The target is a bacterial dTDP-4-dehydrorhamnose 3,5-epimerase: MNFVATPIPGAFLVETTAHVDARGSFSRSFCEAEFSSHGLAARFEQHSISSNREAGTVRGMHFSRPPAAETKLVRCISGAIHDVIVDLRRASPTYLQTFSVELSSTNQTALLIPVGCAHGFQTLVDDSAVLYLITPSFNPAVADGVRYDDSPWRIVWPLPVTSIAEKDLRWTDWSRRSPIDFAVGGAAQ

The starting design is a 66-residue minibinder: MSEEENKELRKLMKEALKELKEKGVDKPTKAINQTGPNTIDYYDRDGNKIFTYELIDGKFVLIEIR

A model of the two together, with the target as the first chain:
């Protein structure tokens, strides 16, 4: 598999190698040894699937606070999503910048998201499913978020929002929050 | 940002992507980086910056090629 650095330090696109024949394809979606050889997180304690009925569904923007801050590997396993991260690392050269990418069952690309980036997505088609691998295990005591439409990042969402959880509408404006000091050195270099 | 502002930004983004395609930049849209509230960088599949648009007076303006 190929690891492509994004402009956001520690965030990587993970591209699979497909073995294609008349039946379809086979691709390895995760390999501990390959992630370890790139100095990346190589164990993910929880694997979860989010199923989304409607195109235009938004989930996010989510992160976890130190000291148990999460790194994630996100893949679309059915349909397609517009996947977005916001760099909330105060000391980062890309603080408050965003990175967006289309993830789909067709491209099978994953986004590796370092500690200190908030994550969200919008589904592009009905019945889209997202596979999350996270480390460490989810801790609700440090689960946090920022609003998908907040002005510091001005994310351009490709569709009108059709469904979004009430909690994701209520995150405090970032301008009214104190910046958070995340662990320095980032997960992947 | 209001739904009306997001609708306008969607329209501007669609126009910018059409202009990119006319300039021979085919489908870099799988890797978009917003470097600020008014700045959009476009990257190829290999992570190389292709060009930058900046929102000036309600319009995306080409600032940089490579």
């Amino acid at each position: 598999m190929n690891f492509v650095a994004t402009p956001i330090p520690g965030a990587f696109l993970v591209e699979t190698t497909a073995h294609v024949d008349a039946r379809g394809s086979f691709s390895r979606s995760f390999c501990e040894a390959e992630f370890s050889s790139h100095g990346l997180a190589a164990r993910f304690e929880q694997h979860s699937i989010s199923s989304n009925r409607e195109a235009g569904t938004v989930r996010g923007m989510h992160f976890s606070r130190p000291p148990a801050a999460e790194t994630k590997l996100v893949r679309c396993i059915s349909g397609a999503i517009h996947d977005v991260i916001v760099d909330l690392r105060r000391a980062s050269p890309t603080y408050l910048q965003t990175f967006s990418v289309e993830l789909s069952s067709t491209n099978q690309t994953a986004l590796l998201i370092p500690v200190g980036c908030a994550h969200g997505f919008q589904t592009l088609v009905d019945d889209s499913a997202v596979l999350y691998l996270i480390t460490p295990s989810f801790n609700p005591a440090v689960a946090d978020g920022v609003r998908y439409d907040d002005s510091p990042w001005r994310i351009v969402w490709p569709l009108p929002v059709t469904s979004i959880a009430e909690k994701d509408l209520r995150w405090t404006d970032w301008s009214r929050r104190s910046p958070i000091d995340f662990a320095v050195g980032g997960a992947a270099q | 940002m209001s739904e009306e502002e997001n609708k306008e930004l969607r329209k501007l983004m669609k126009e910018a992507l059409k202009e990119l395609k006319e300039k021979g930049v085919d489908k870099p849209t799988k890797a978009i980086n917003q470097t600020g509230p008014n700045t959009i960088d476009y990257y190829d599949r290999d992570g190389n910056k292709i060009f930058t648009y900046e929102l000036i007076d309600g319009k995306f303006v080409l600032i940089e090629i490579r």

The site combines a target strand, Gln97 to Glu102, with nearby Pro7 and a loop from Asp149 to Pro160. The binder's first strand pairs with the target strand, while its first helix lies against the loop. All structures and binding outcomes here are computed, not measured. Each variant is built on the baseline, the best design so far, and compared with it.

## Position 9

Is Leu9→Arg likely to strengthen binding? Yes, the prediction improves. In the binder's first helix, Arg9 rests against target Arg154 and Val156 as leucine does, probably using the hydrocarbon part of its side chain. The gain may come from elsewhere: binder Glu5 forms a salt bridge with Arg154, Ala31 reaches target Val101, and Asn33 hydrogen-bonds to target Gln97, although Gln34 loses a bond to target Thr98. Arg9 is carried forward.

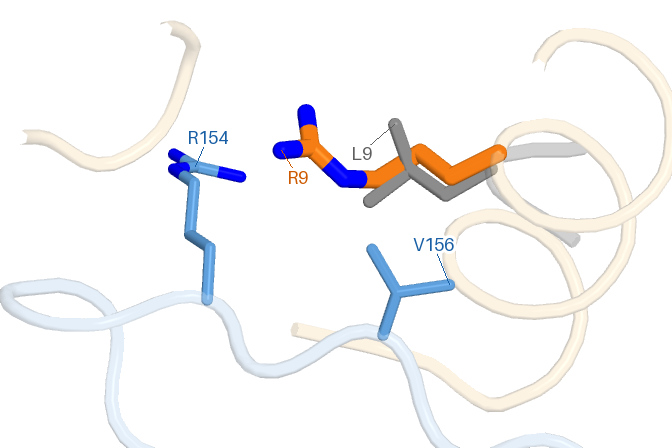
Leu9→Arg beside target Arg154 and Val156, with the old side chain gray, the new one orange and target residues blue. Throughout, dashed lines are the polar contacts of just the one model drawn; the text counts only contacts that most of the models share.

## Position 32

Which way does Ile32→Glu move predicted binding? Sharply downward. Binder Ile32 lies in the pairing strand, hydrogen-bonded backbone to backbone with target Ser100. With glutamate, the binder has no reliable placement. Isoleucine's branched side chain favors a strand conformation, so it may support the pairing indirectly.

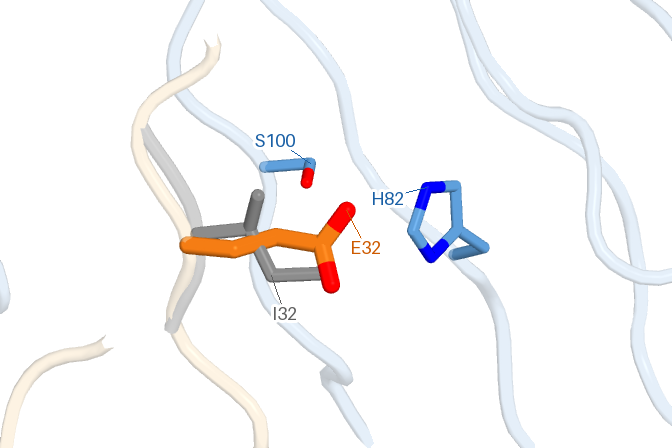
Ile32→Glu with target His82 and Ser100.

## Positions 32, 47 and 51

Is Ile32→Glu + Gly47→Ile + Phe51→Tyr bad news for binding? Yes, predicted binding suffers greatly, and the complex is uncertain. In the baseline, binder Gly47 only grazes target Val4 from a loop, and Phe51, in the third strand, has no lasting target contact. Glu32 alone causes a similar drop, so little can be learned about its companions.

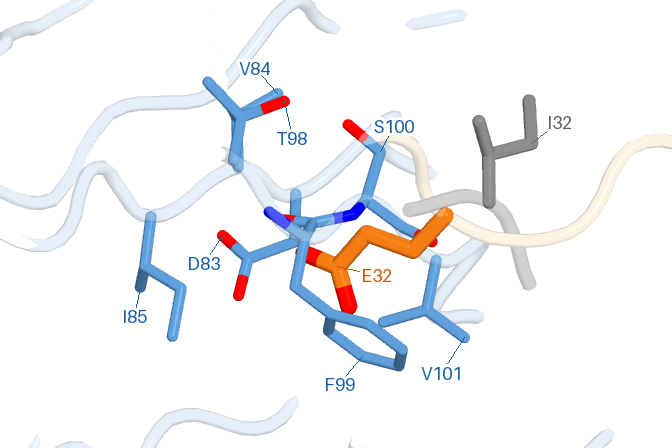
Ile32→Glu, overlaid on the earlier pose, near target Thr98, Phe99 and Ser100.

## Positions 3 and 32

Does Glu3→Val + Ile32→Gln tend to improve or spoil binding? It is predicted to spoil it. Binder Gln32 keeps the backbone bond to target Ser100, while Val3 gives up the helix's faint contact with target Pro160 and Val161. Binder Met1 gains contact with target Asp149, but Asn6 loses a hydrogen bond to the target's Trp157 backbone. Either substitution could be responsible.

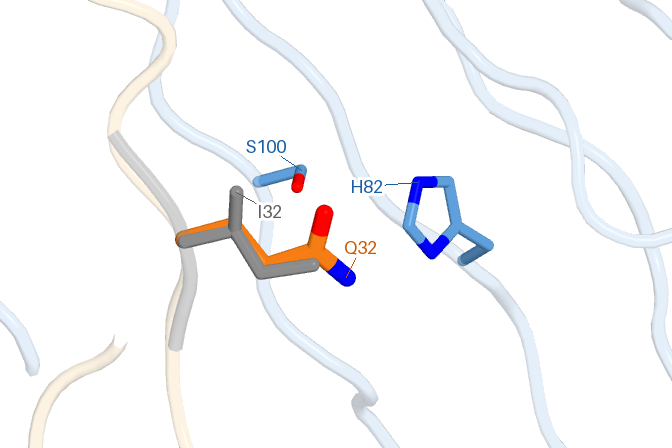
Ile32→Gln with target His82 and Ser100.

## Positions 5 and 10

Does Glu5→Asp + Arg10→Lys leave binding better or worse than the baseline? Far worse in the prediction, with no dependable arrangement. Both charges are preserved, but these helix positions may also need the right shape. Aspartate may be too short for binder Glu5's salt bridge to target Arg154. Lysine lacks the broad guanidinium group of Arg10, which lies along target Trp157 to Leu159 and hydrogen-bonds to the backbone there.

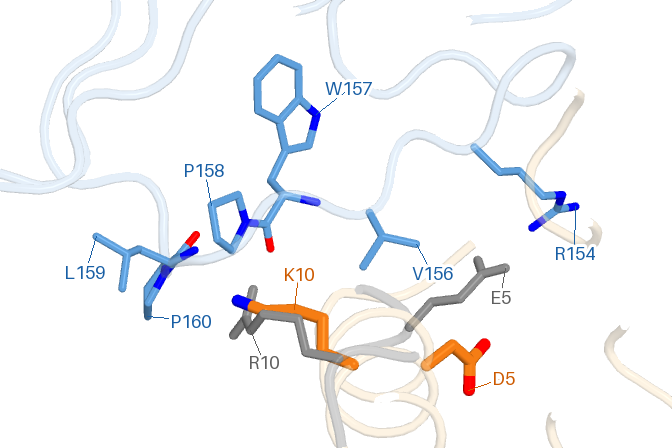
Arg10→Lys and Glu5→Asp, overlaid on the earlier pose, with target Arg154 and Val156 to Pro160.

## Positions 33 and 35

Is Asn33→Lys + Thr35→Leu likely to strengthen binding? No, it probably weakens it greatly, and the model cannot place the binder with confidence. In the pairing strand, Asn33 touches target Pro7 and hydrogen-bonds to Gln97 and the Thr98 backbone, while binder Thr35 sits against Gln97. Larger side chains may disturb this compact polar fit, though their effects cannot be separated.

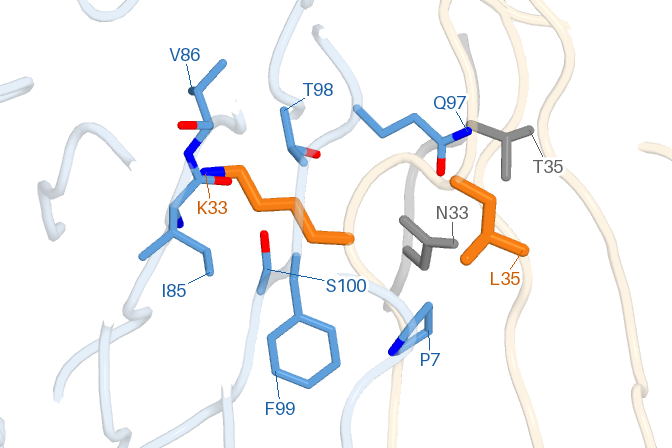
Asn33→Lys and Thr35→Leu, overlaid on the earlier pose, near target Pro7, Gln97 and Thr98.

## Position 34

In which direction does Gln34→Met shift predicted binding? Downward, with the binder's position left in doubt. Binder Gln34 links both parts of the site: its backbone pairs with target Thr98, and its side chain hydrogen-bonds to the backbone of target Trp153, Arg154 and Val156. Methionine is similar in length but lacks the amide, which probably explains the loss.

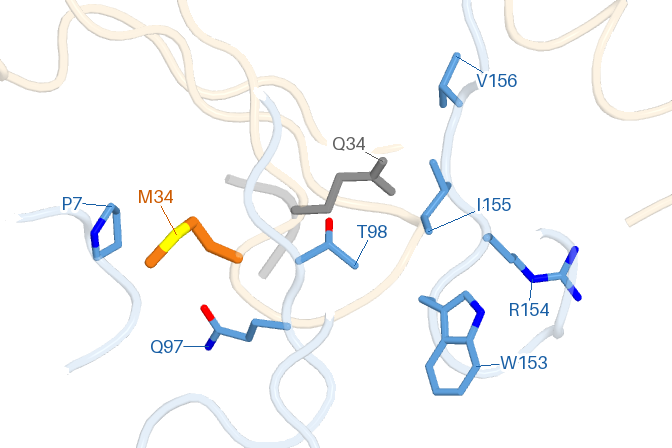
Gln34→Met, overlaid on the earlier pose, near target Thr98 and Trp153 to Val156.

## Positions 18, 38 and 43

Is Lys18→Glu + Asn38→Asp + Tyr43→Trp bad news for binding? No, predicted binding rises. In the binder's second strand, Trp43 takes over tyrosine's contact with target Pro7, and its larger ring may cover the proline better. Loop residue Asp38 now brushes target Arg154, an opposite charge, while helix position 18 stays clear of the target. Binder Lys30 also gains contact with target Val101. No single substitution can take the credit, and all three join the baseline.

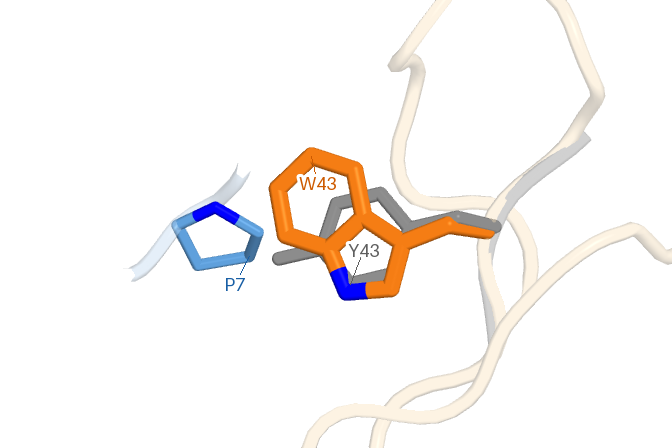
Tyr43→Trp beside target Pro7.

## Positions 6 and 10

Does Asn6→Lys + Arg10→Lys improve or spoil binding? It is predicted to spoil it badly, leaving no trustworthy complex. Binder Asn6 and Arg10 both hydrogen-bond from the helix to the target's Trp157 backbone, and Arg10 also lies along Trp157 to Pro160. Lysines may reproduce that fit poorly. Lys10 again accompanies a large drop, but again it is not the only change.

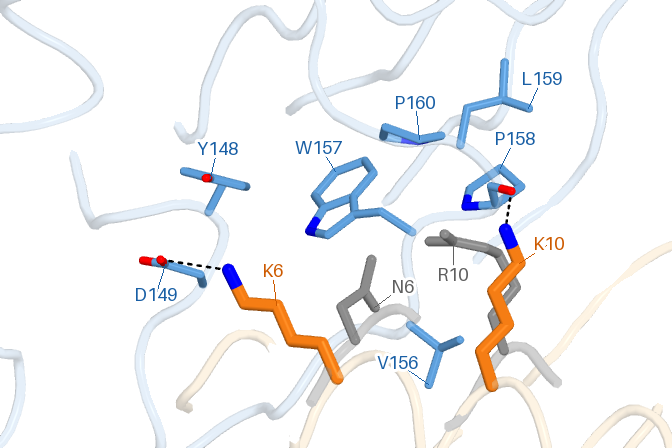
Arg10→Lys and Asn6→Lys near target Val156 to Pro160.

## Positions 33 and 37

Is binding better or worse with Asn33→Phe + Pro37→Met? It is computed to be far worse, and the binder's placement is unreliable. Phenylalanine cannot make binder Asn33's side-chain hydrogen bonds to target Gln97 and Thr98. Methionine replaces a rigid loop proline that rests on target Arg154. Lost polar contacts, added bulk or a looser loop could each contribute.

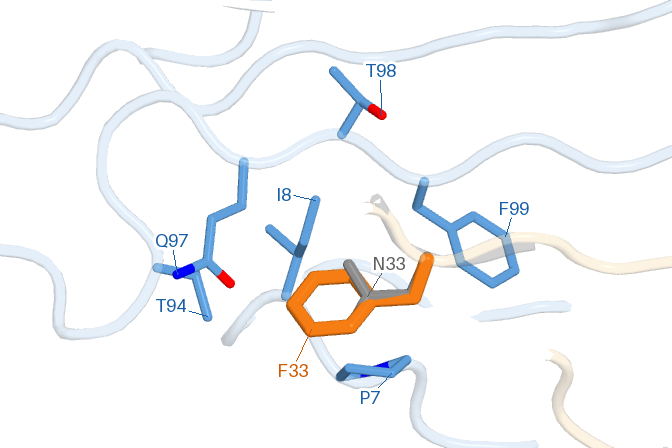
Asn33→Phe near target Pro7, Gln97 and Thr98.

## Positions 6, 34 and 38

Is Asn6→Trp + Gln34→Trp + Asp38→Trp likely to strengthen binding? No, it probably weakens it greatly, and no convincing complex emerges. Bulky rings replace the binder's Asn6 and Gln34 amides, which bond to the target loop's backbone, and the Asp38 carboxylate near target Arg154. As with Met34, losing the Gln34 amide is a plausible cause, here perhaps compounded by crowding.

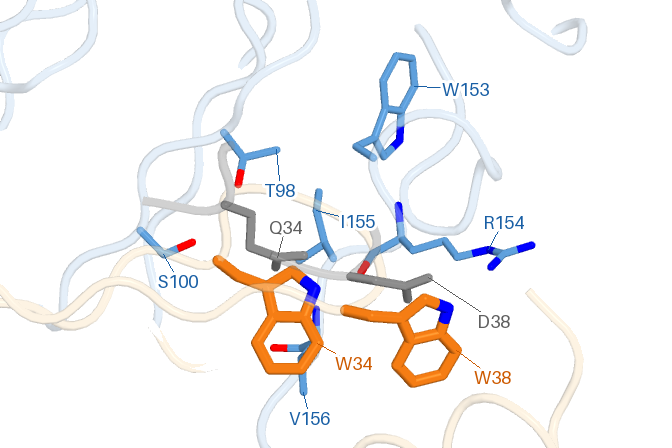
Gln34→Trp and Asp38→Trp, overlaid on the earlier pose, near target Thr98 and Trp153 to Val156.

## Positions 30 and 42

Which way does Lys30→Pro + Tyr42→Phe move predicted binding? Sharply upward. Yet binder Pro30 gives up lysine's salt bridge to target Glu15, hydrogen bond to Thr109 and contact with Val101. Position 42, in the second strand, has no persistent target contact before or after.

Elsewhere, binder Arg45 now meets Val101 and bonds to the target's Glu102 backbone, and Arg9 bonds to the Arg154 backbone, while Asn6 and Arg10 lose their bonds to Trp157. These exchanges do not clearly explain so large a gain. Proline may stiffen the loop leading into the pairing strand, but Phe42 could also contribute. Both are carried forward.

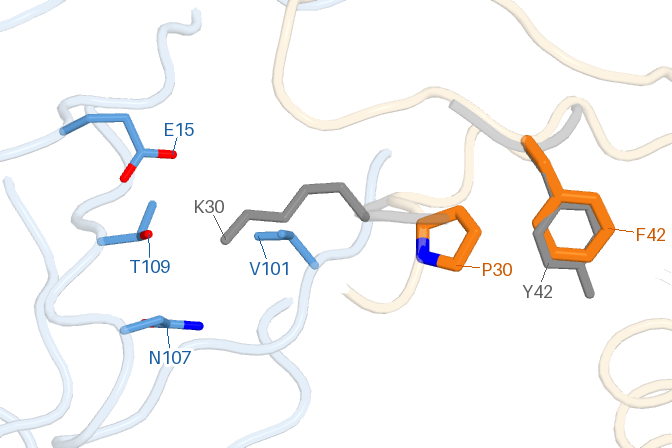
Lys30→Pro and Tyr42→Phe, with target Glu15, Val101, Asn107 and Thr109.

## Positions 32 and 44

Is Ile32→Glu + Asp44→Tyr bad news for binding? Yes, the prediction falls steeply. Binder Glu32 keeps the backbone pairing with target Ser100 and even adds a hydrogen bond to it, while loop position 44 stays out of steady contact. Binder Pro30 gains contacts with target Glu102, and Asn6 regains its bond to Trp157. However, Arg9 loses target Arg154 and Arg10 loses Pro160. Extra hydrogen bonds do not guarantee a better prediction.

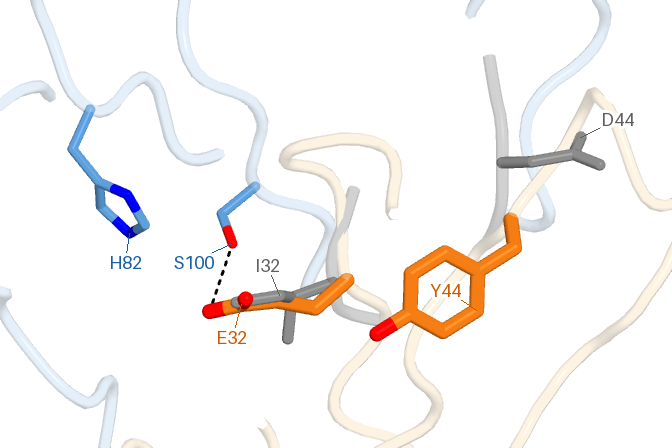
Ile32→Glu and Asp44→Tyr, with target His82 and Ser100.

## Position 51

Does Phe51→Tyr tend to improve or spoil binding? It seems to do neither in the prediction. Neither ring makes sustained target contact from the binder's third strand, so the added hydroxyl probably has little to act on. The baseline keeps Phe51.

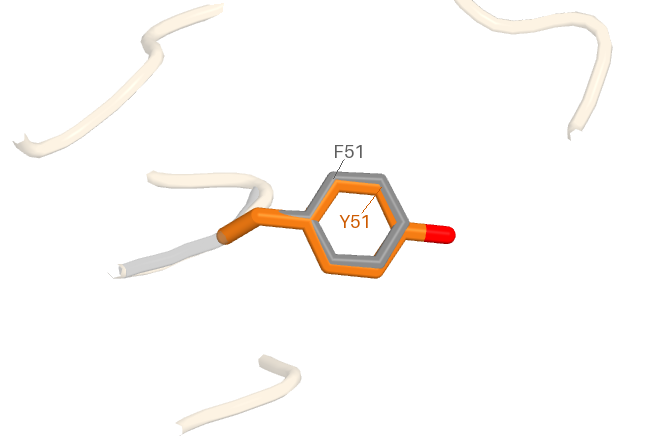
Phe51→Tyr, with no target residue close enough to be drawn.

## Positions 28 and 32

Does Pro28→Ser + Ile32→Glu leave binding better or worse than the baseline? Far worse, as modelled. Binder loop position 28 has no regular target contact in either form, and Glu32 still pairs with target Ser100. Binder Asp38 gains a salt bridge to target Arg154 and Arg45 a hydrogen bond to Thr109, but Gln34 loses its bond to the Val156 backbone. Glu32 is the likelier cause, given its earlier effect alone.

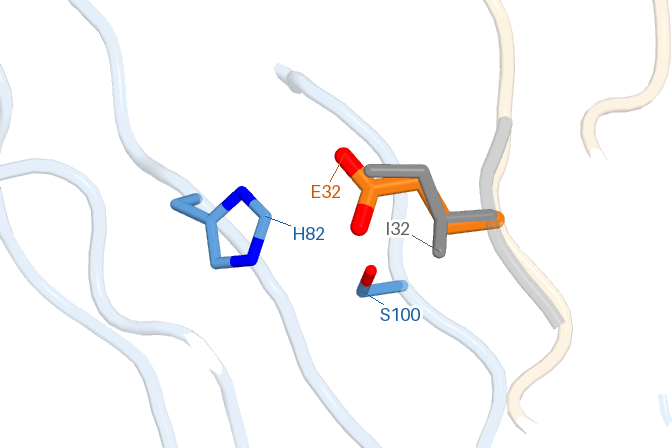
Ile32→Glu with target His82 and Ser100.

## Position 32 on the current baseline

Is Ile32→Glu alone likely to strengthen binding here? No, it again probably weakens it greatly. Binder Glu32 loses the pairing with target Ser100 and only skims Thr98. Binder Gln34 loses its bond to target Val156, and Arg45 leaves Val101 and Glu102, although Asp38 gains a salt bridge to Arg154. Since Glu32 variants also fare poorly when the pairing survives, isoleucine's shape or nonpolar character probably matters beyond that backbone bond.

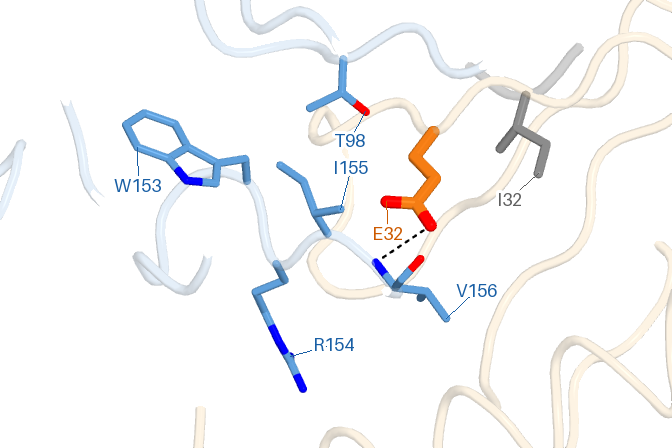
Ile32→Glu, with the old binder overlaid on the new pose, near target Thr98 and Trp153 to Val156.

## The resulting design

The best design carries Leu9→Arg + Lys18→Glu + Lys30→Pro + Asn38→Asp + Tyr42→Phe + Tyr43→Trp. Its interface is confidently modelled, and it is predicted to bind far better than the start.

Its sequence is: MSEEENKERRKLMKEALEELKEKGVDKPTPAINQTGPDTIDFWDRDGNKIFTYELIDGKFVLIEIR

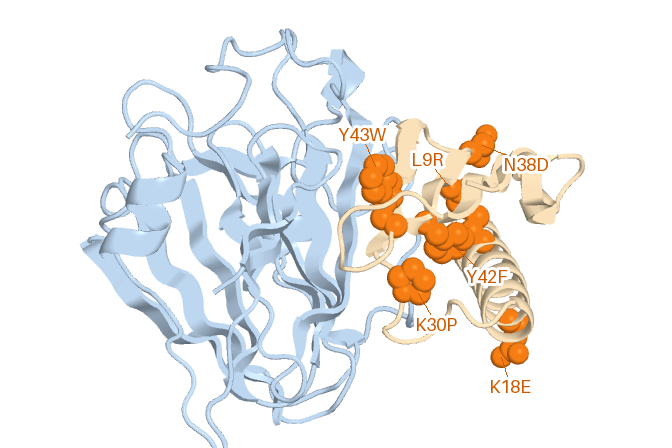
The final complex, with the target pale blue, the binder pale orange and side chains that differ from the start as orange spheres.

## What this target wants

The predictions favor a binder strand paired with target Thr98 and Ser100. The clearest preferences are branched, nonpolar Ile32 and the amide of Gln34, which reaches the target loop's backbone. Compact Asn33 and Thr35 suit the surface around target Gln97, though they are only changed in combinations.

Along the target loop, the favored binder places Glu5 and Pro37 against Arg154, long Arg9 across Arg154 and Val156 despite the like charge, nonpolar Met13 on Val156, and Arg10 along Trp157 to Pro160. Aromatic Trp43 covers target Pro7, and Arg45 meets Val101 and Glu102. Pro30 and Phe42 are favored as a pair without steady target contact.

Above all, the predictions argue against glutamate at binder position 32 and against losing the amide at 34. They also disfavor the combinations that enlarge position 33, replace Asn6 or put lysine at 10.